Biochemist: The target is an acyl carrier protein from Pseudomonadota: MEQVIDKALSDEAIVALLKRAYQFAKPEQADAAGRLTLDSTVESLGIDSLAALEMSGFVEEELDLHFQDDELVAIRSMRDLATLMRKHLDRRH
The starting binder is a nanobody: QVQLVESGGGLVQVGGSLRLSCVVSGSIRKVFLLGWYRQAPGKRREMVADIVGDEDKVYAGSVKGRFTISRDNAKKTSYLQMNNVKPEDTGVYYCRLLRRTDYWGQGTQVTVSS

Here is the predicted structure of the unmutated complex.
């Protein structure tokens, strides 16, 4: 039996981080930050190009990650960003 | 380099309490996401609690209401308060710092006896 160490970051922890990233990028949108879920879309959150850069930069700095431009342009929802985060956090796979 | 050192493990009676500590040291300036994981012999290492930033806490269902994670940022220390412990809480408890490189402590043994 292969022993697997569970390295997955929980959805709840990811959402907590993304709420903080969103609030960093849009400090005046506290209500929207509080309602953020993985199903929230870039459009529904009103994320323009600047906010997208600020959110991704926040995540990169906090977790020591480096997203490529082609990965970022593909993001349509918070779930897409969560998937990208998990991809980079799983360095052994 | 970054080091995580757990302490506070030991023998505790069913229904008792124990407090674990994890000190993060070394050349890391941000300590944003800390967690506690545990592993019983022959089982997967499982999440017990995560703390994101200062106040966002996440718990495994099996410990919710009994365990509390907290942190002291000045000391770069995470705490796990274990109350009303049960035999299934027996295992090695690991502190985790999540970044691109996962940092783990060496673990501290908790044994719950009847």
């Amino acid at each position: 039996m292969e022993q697997v160490i569970d390295k997955a970051l929980s959805d709840e922890a990811i959402v907590a981080l993304l709420k903080r990233a969103y609030q960093f990028a849009k400090p005046e949108q506290a209500d929207a930050a509080g309602r953020l879920t993985l199903d929230s879309t870039v459009e529904s959150l009103g994320i323009d190009s600047l906010a997208a850069l600020e959110m991704s930069g926040f995540v990169e700095e906090e977790l020591d990650l480096h997203f490529q431009d082609d990965e970022l342009v593909a993001i349509r929802s918070m779930r897409d960003l969560a998937t990208l985060m998990r991809k980079h956090l799983d360095r052994r796979h | 380099q970054v080091q995580l050192v757990e302490s506070g493990g030991g023998l505790v009676q069913v229904g008792g309490s124990l407090r674990l500590s994890c000190v993060v040291s070394g050349s890391i300036r941000k300590v944003f996401l800390l967690g506690w994981y545990r592993q019983a012999p022959g089982k997967r290492r499982e999440m017990v609690a995560d703390i994101v930033g200062d106040e966002d806490k996440v718990y495994a269902g099996s410990v919710k209401g009994r365990f509390t994670i907290s942190r002291d940022n000045a000391k770069k220390t995470s705490y796990l308060q274990m109350n009303n412990v049960k035999p299934e809480d027996t295992g090695v408890y690991y502190c985790r710092l999540l970044r691109r490189t996962d940092y783990w402590g060496q673990g501290t043994q908790v044994t719950v006896s009847s």
Numbering runs sequentially along each chain. How does the nanobody sit?

Structural biologist: Every structure and outcome here is computed, not measured. The binder's Phe32, Leu33, Val52 and Leu98 cover a greasy patch that includes the target's Leu9, Ala13, Leu17 and Leu89. Around it, the binder's Lys30, Arg44, Asp56 and Arg99 form salt bridges with the target's Glu62, Asp6, Arg20 and Asp64, respectively. Each round is compared with the reference, the best design so far.

Biochemist: The binder's Thr101, in CDR3, has no lasting contact with the target. Does the T101I variant hold on as well as before?

Structural biologist: Yes, and it is predicted to hold even better, so it becomes the reference. Isoleucine makes no lasting contact here either, which leaves the gain unexplained.

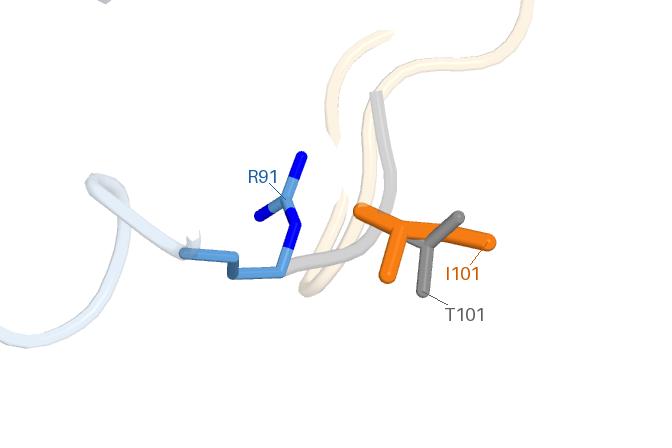
T101I near the target's Arg91, with the old side chain gray, the new one orange and target residues blue. Here and below, any dashes link polar atoms that lie close in one sampled model; a bond that most other predictions lack is treated as absent in the text.

Biochemist: The binder's Phe32, in CDR1, rests against the target's Leu17, Arg20, Phe58 and Glu62. Would F32L hurt how it sticks?

Structural biologist: Yes, it's predicted to hurt. Leucine reaches the same residues, although the binder's Val52 loses the target's Ala13. A broad, flat ring probably fills this space better than a smaller branched side chain.

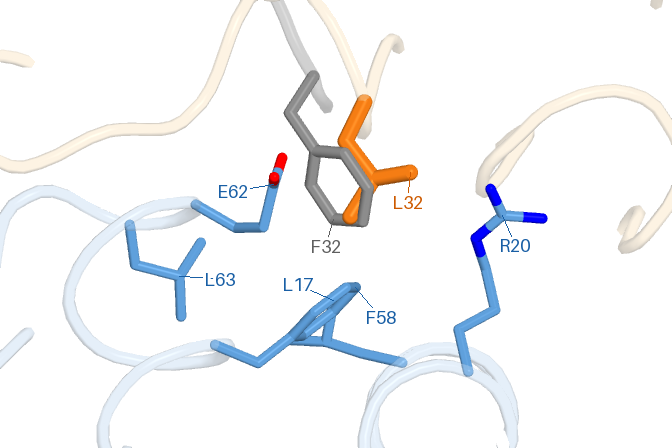
F32L with the target's Leu17, Arg20, Phe58, Glu62 and Leu63.

Biochemist: In CDR2, the binder's Asp56 touches the target's Ala16 and forms a salt bridge with Arg20. Will the target be bound less tightly after D56Q?

Structural biologist: Yes, far less tightly in the prediction, which yields no reliable binding arrangement. Glutamine can hydrogen-bond but is longer and neutral, so the missing charge opposite Arg20 is a likely cause.

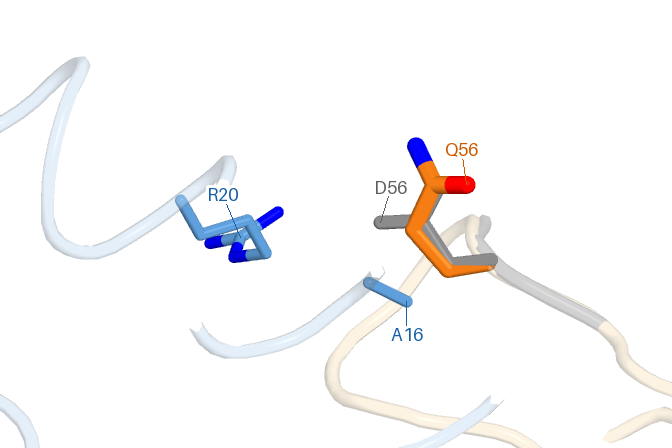
D56Q with the target's Ala16 and Arg20.

Biochemist: If we make D56Y, putting a ring where that aspartate meets Ala16 and Arg20, do we lose affinity?

Structural biologist: Yes, predicted affinity falls sharply, and again the binder has no convincing placement. Aromatic rings can stack against arginine, but that apparently cannot replace the salt bridge.

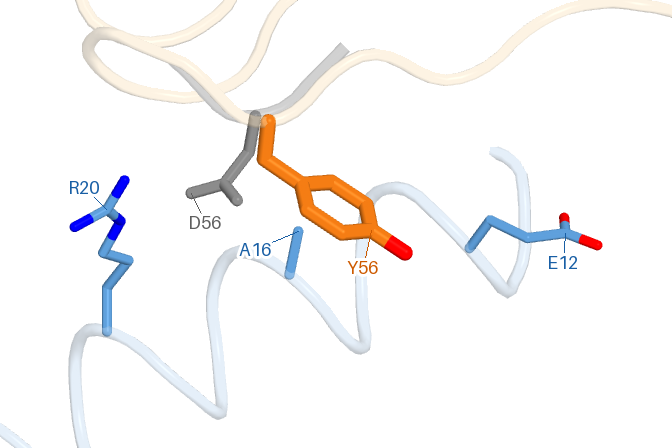
D56Y with the target's Glu12, Ala16 and Arg20.

Biochemist: D56F offers the same partners a ring without the hydroxyl. Does binding rise?

Structural biologist: No, computed binding drops steeply, with no trustworthy complex. Glutamine, tyrosine and phenylalanine are all neutral and larger than aspartate, so charge, compactness or both may matter. Asp56 stays.

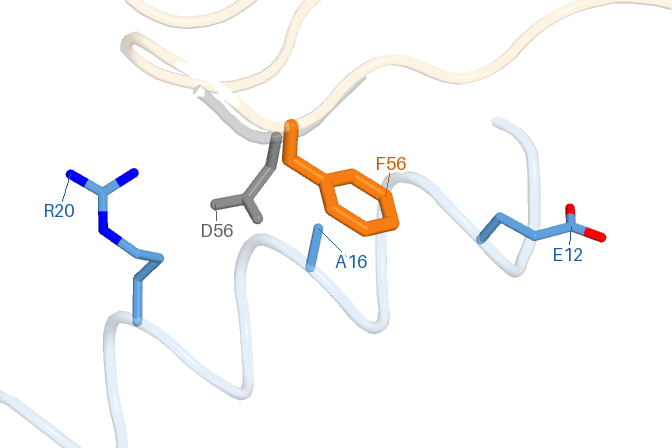
D56F with the target's Glu12, Ala16 and Arg20.

Biochemist: In the reference, the binder's Asp102, in CDR3, only grazes the target's Arg91. If D102S were the only difference, would binding remain the same?

Structural biologist: No, it is predicted to increase greatly, and Ser102 joins Ile101 in the new reference. Serine hydrogen-bonds to the target's Asp90, including through the backbone. Aspartate would tend to repel that residue, whereas a small neutral hydroxyl can approach and donate a hydrogen bond.

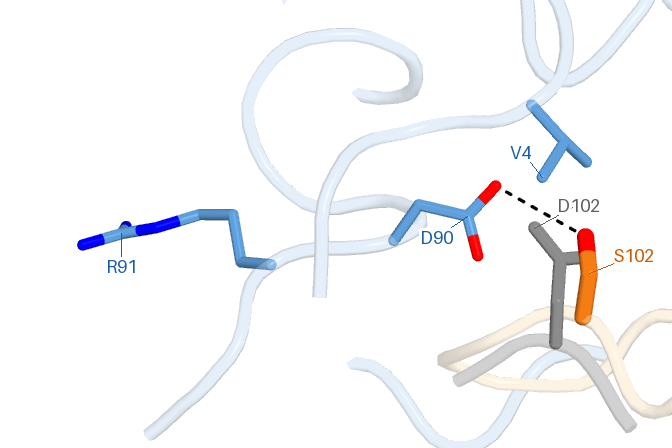
D102S with the target's Val4, Asp90 and Arg91.

Biochemist: The binder's Arg100 makes backbone-to-backbone hydrogen bonds with the target's Leu63 and Asp90, and lies against Asp64 and Leu65. Does R100F hold on as well?

Structural biologist: No, the modelled hold is much weaker. The backbone bonds survive, but the Leu65 contact goes, and the binder's framework Arg45 leaves the target's Val4 and Ile5. A rigid, neutral ring may suit this acidic neighborhood less than a flexible, positive side chain.

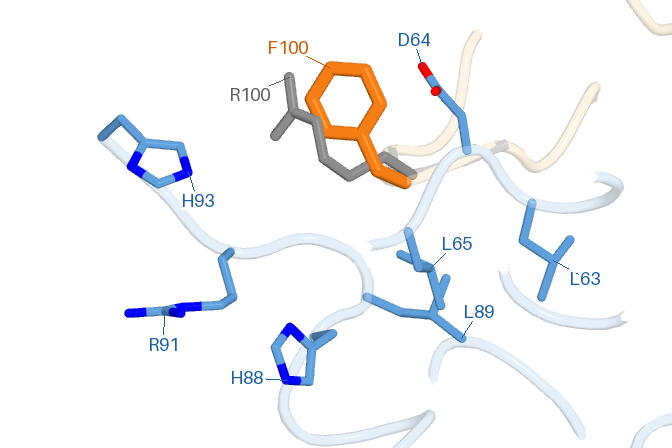
R100F with the target's Leu63, Asp64, Leu65, Leu89 and Arg91.

Biochemist: The binder's Leu33, in CDR1, sits against the target's Leu9. Would L33E hurt?

Structural biologist: Yes, it's predicted to hurt badly. Glutamate still touches Leu9, but the binder's Lys30 loses the target's Glu61, and Arg45 again loses its partners. Stripping water from a charged group to place it against leucine is probably costly.

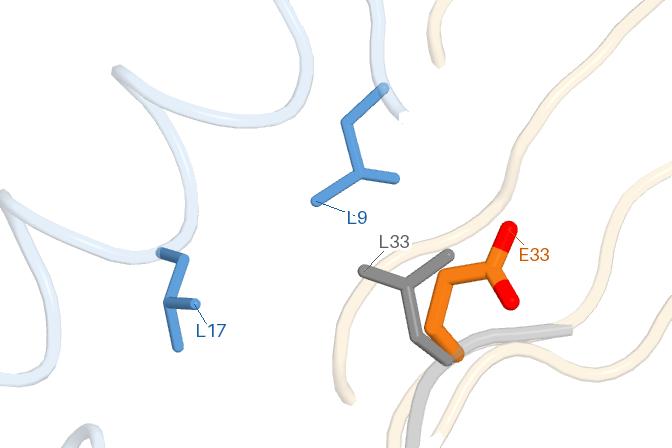
L33E with the target's Leu9 and Leu17.

Biochemist: The binder's Leu98, in CDR3, touches both Leu9 and Leu89 of the target. Is binding less tight after L98I?

Structural biologist: Yes, it is expected to be much less tight. Isoleucine keeps Leu9 but misses Leu89. Some contacts form elsewhere, while the framework's Tyr37, Arg44 and Arg45 lose contacts with the target's Ile5, Asp6 and Val4, respectively. Isoleucine is equally greasy but branches nearer the backbone, so shape seems to be the issue.

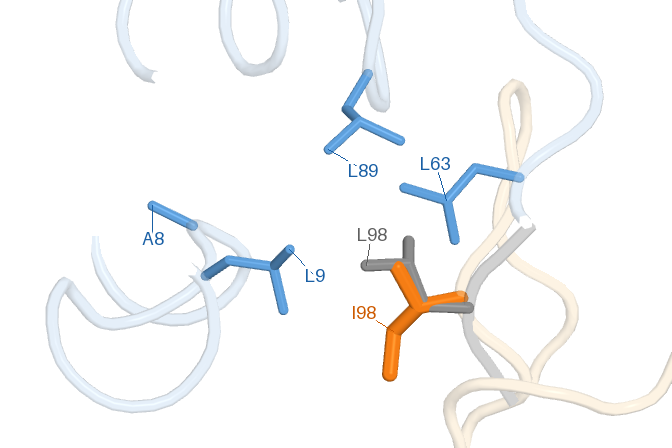
L98I with the target's Ala8, Leu9, Leu63 and Leu89.

Biochemist: The binder's Arg96, in CDR3, hydrogen-bonds to the backbone of the target's Ala8. Do we lose affinity with R96N?

Structural biologist: Yes, predicted affinity falls a long way, and no dependable complex emerges. Asparagine may be too short to reach that backbone, and it also removes a positive charge facing an acidic target.

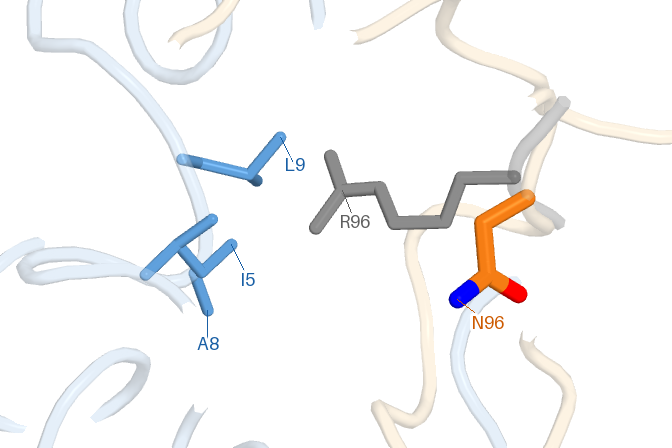
R96N, laid onto the earlier design's pose, with the target's Ile5, Ala8 and Leu9.

Biochemist: The binder's Arg29, in CDR1, forms a salt bridge with the target's Glu61. Does binding rise after R29K?

Structural biologist: No, predicted binding stays about flat, so the reference keeps arginine. Lysine makes no persistent contact, which suggests that this bridge contributes little, or that a positive charge nearby is enough.

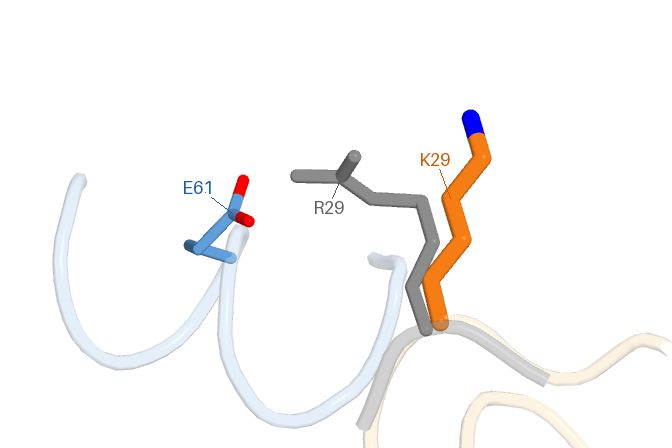
R29K with the target's Glu61.

Biochemist: The binder's Val58, in CDR2, meets the target's Glu12 and Ala13. With V58F alone, would binding remain the same?

Structural biologist: No, it would decrease greatly, according to the model. The ring adds the target's Ala16, and some contacts appear elsewhere, but the binder's Lys30 loses Glu61 and its Arg45 loses Val4 and Ile5. Extra bulk against this helix may shift the whole nanobody.

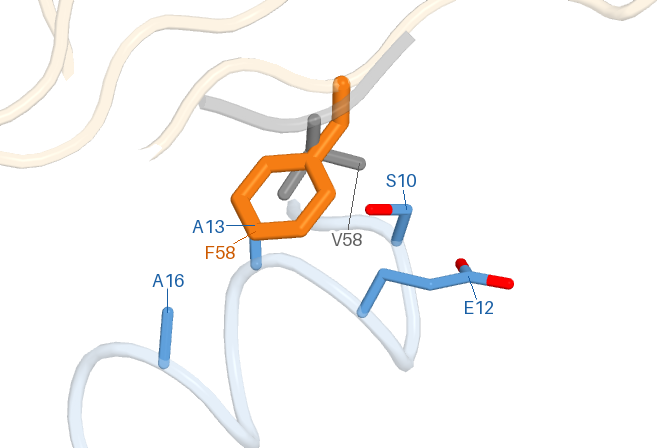
V58F with the target's Ser10, Glu12, Ala13 and Ala16.

Biochemist: Back to the binder's Ser102, with its hydrogen bonds to the target's Asp90. Does S102E hold on as well?

Structural biologist: No, it is predicted to hold far less well. Glutamate only brushes the target's Ile5 and Ala8, and the bonds to Asp90 disappear, along with the one from the binder's Arg100. Both acids fare much worse than serine here, consistent with repulsion from Asp90.

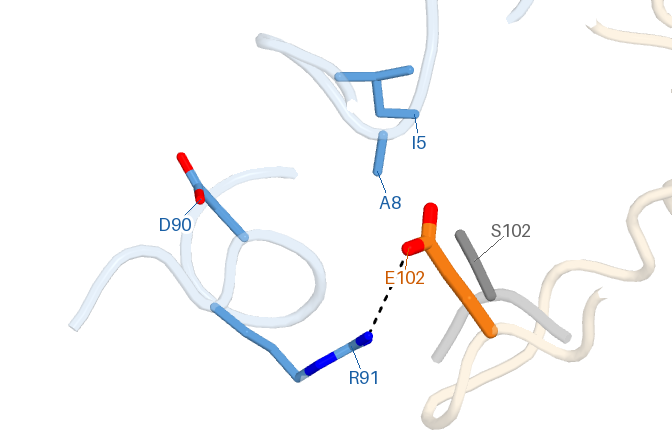
S102E with the target's Ile5, Ala8, Asp90 and Arg91.

Biochemist: The binder's Gly53, in CDR2, makes only slight contact with the target's Arg20. Would G53L hurt?

Structural biologist: Yes, the predicted damage is large. Leucine presses against the target's Arg20 and Glu62. Despite some new contacts elsewhere, the binder's Arg29 and Lys30 lose Glu61, and its Val52 loses Leu17. The side chain may wedge neighboring residues away from the target.

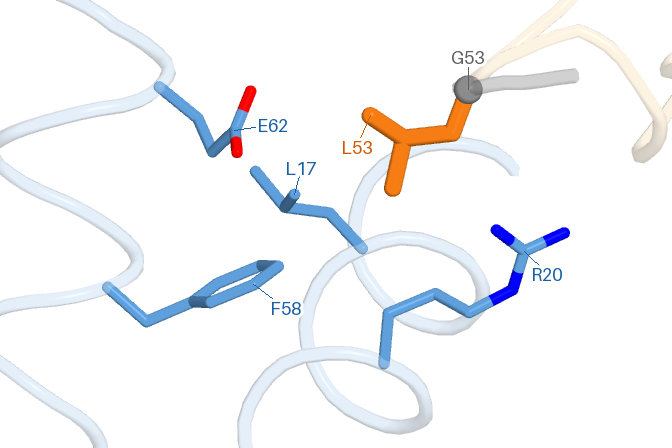
G53L with the target's Leu17, Arg20, Phe58 and Glu62.

Biochemist: G53S puts a smaller side chain at that glancing contact with Arg20. Will the target be bound less tightly?

Structural biologist: Yes, less tightly in the prediction, though the loss is smaller than with leucine. Serine leans on Arg20, and the binder's Leu98 gains contacts, but Lys30 again loses the target's Glu61. The penalty grows with size, suggesting little spare room, although glycine's backbone flexibility could matter too.

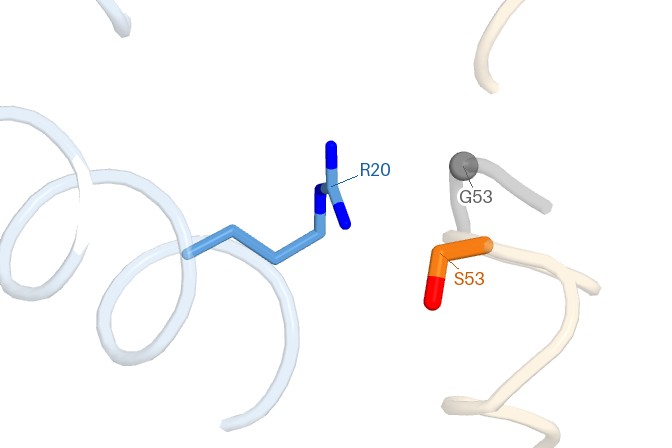
G53S with the target's Arg20.

Biochemist: Take the binder's Arg100 again, bonded to the target's Leu63 and Asp90 and resting on Asp64 and Leu65. If we make R100K, do we lose affinity?

Structural biologist: No, predicted affinity is roughly kept, and the reference stands. Lysine preserves those contacts, though the binder's Arg99 loses a hydrogen bond to the backbone of the target's Glu62. Alongside the phenylalanine result, this suggests that a long, flexible, positive side chain is what counts.

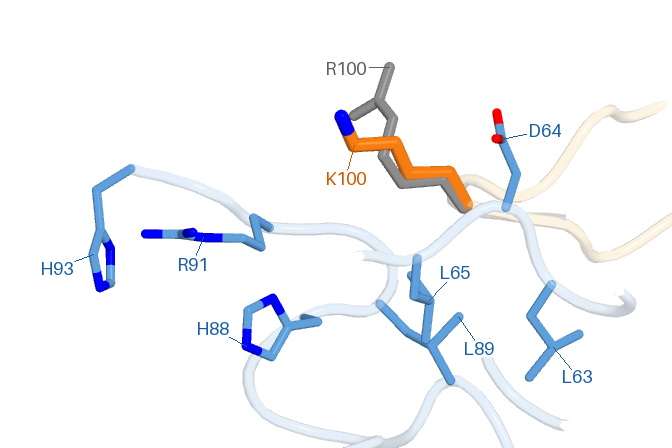
R100K with the target's Leu63, Asp64, Leu65, Leu89 and Arg91.

Biochemist: Which design is best overall?

Structural biologist: The one carrying T101I and D102S, with a confidently modelled interface and far better predicted binding than the start: QVQLVESGGGLVQVGGSLRLSCVVSGSIRKVFLLGWYRQAPGKRREMVADIVGDEDKVYAGSVKGRFTISRDNAKKTSYLQMNNVKPEDTGVYYCRLLRRISYWGQGTQVTVSS

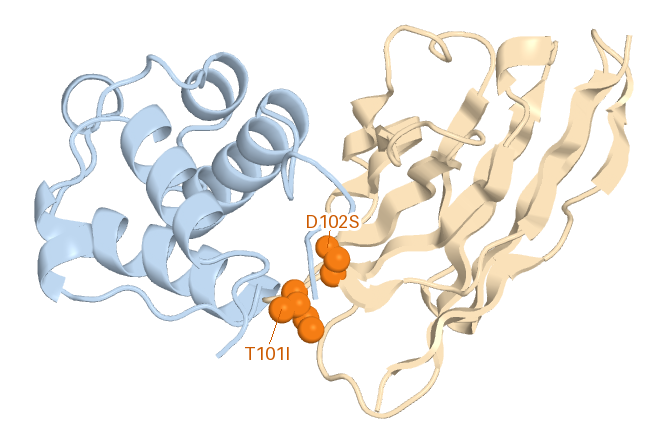
The final complex, with the target pale blue, the binder pale orange and the side chains that differ from the start as orange spheres.

Biochemist: So what does this target want from a binder?

Structural biologist: The predictions favor a closely fitted hydrophobic center: the binder's Phe32 against the target's Leu17 and Phe58, Leu33 against Leu9, and Leu98 between Leu9 and Leu89. Around it, they favor Asp56 opposite the target's Arg20, Arg96 reaching the backbone of Ala8, and arginine or lysine at binder positions 29 and 100. A small hydroxyl at 102 suits the target's Asp90. Isoleucine is preferred to threonine at 101 and touches Asp90 in the final model, though its original gain is unexplained.

They disfavor acids at 33 and 102, bulk at 58, anything beyond glycine at 53, larger neutral residues at 56 and a ring at 100. Even mild hydrophobic swaps at 32 and 98 are predicted to cost affinity. Framework contacts with the target's Val4 and Ile5 vanish in several weaker variants, so a mutation that adds a local contact is best judged by what happens to the whole interface.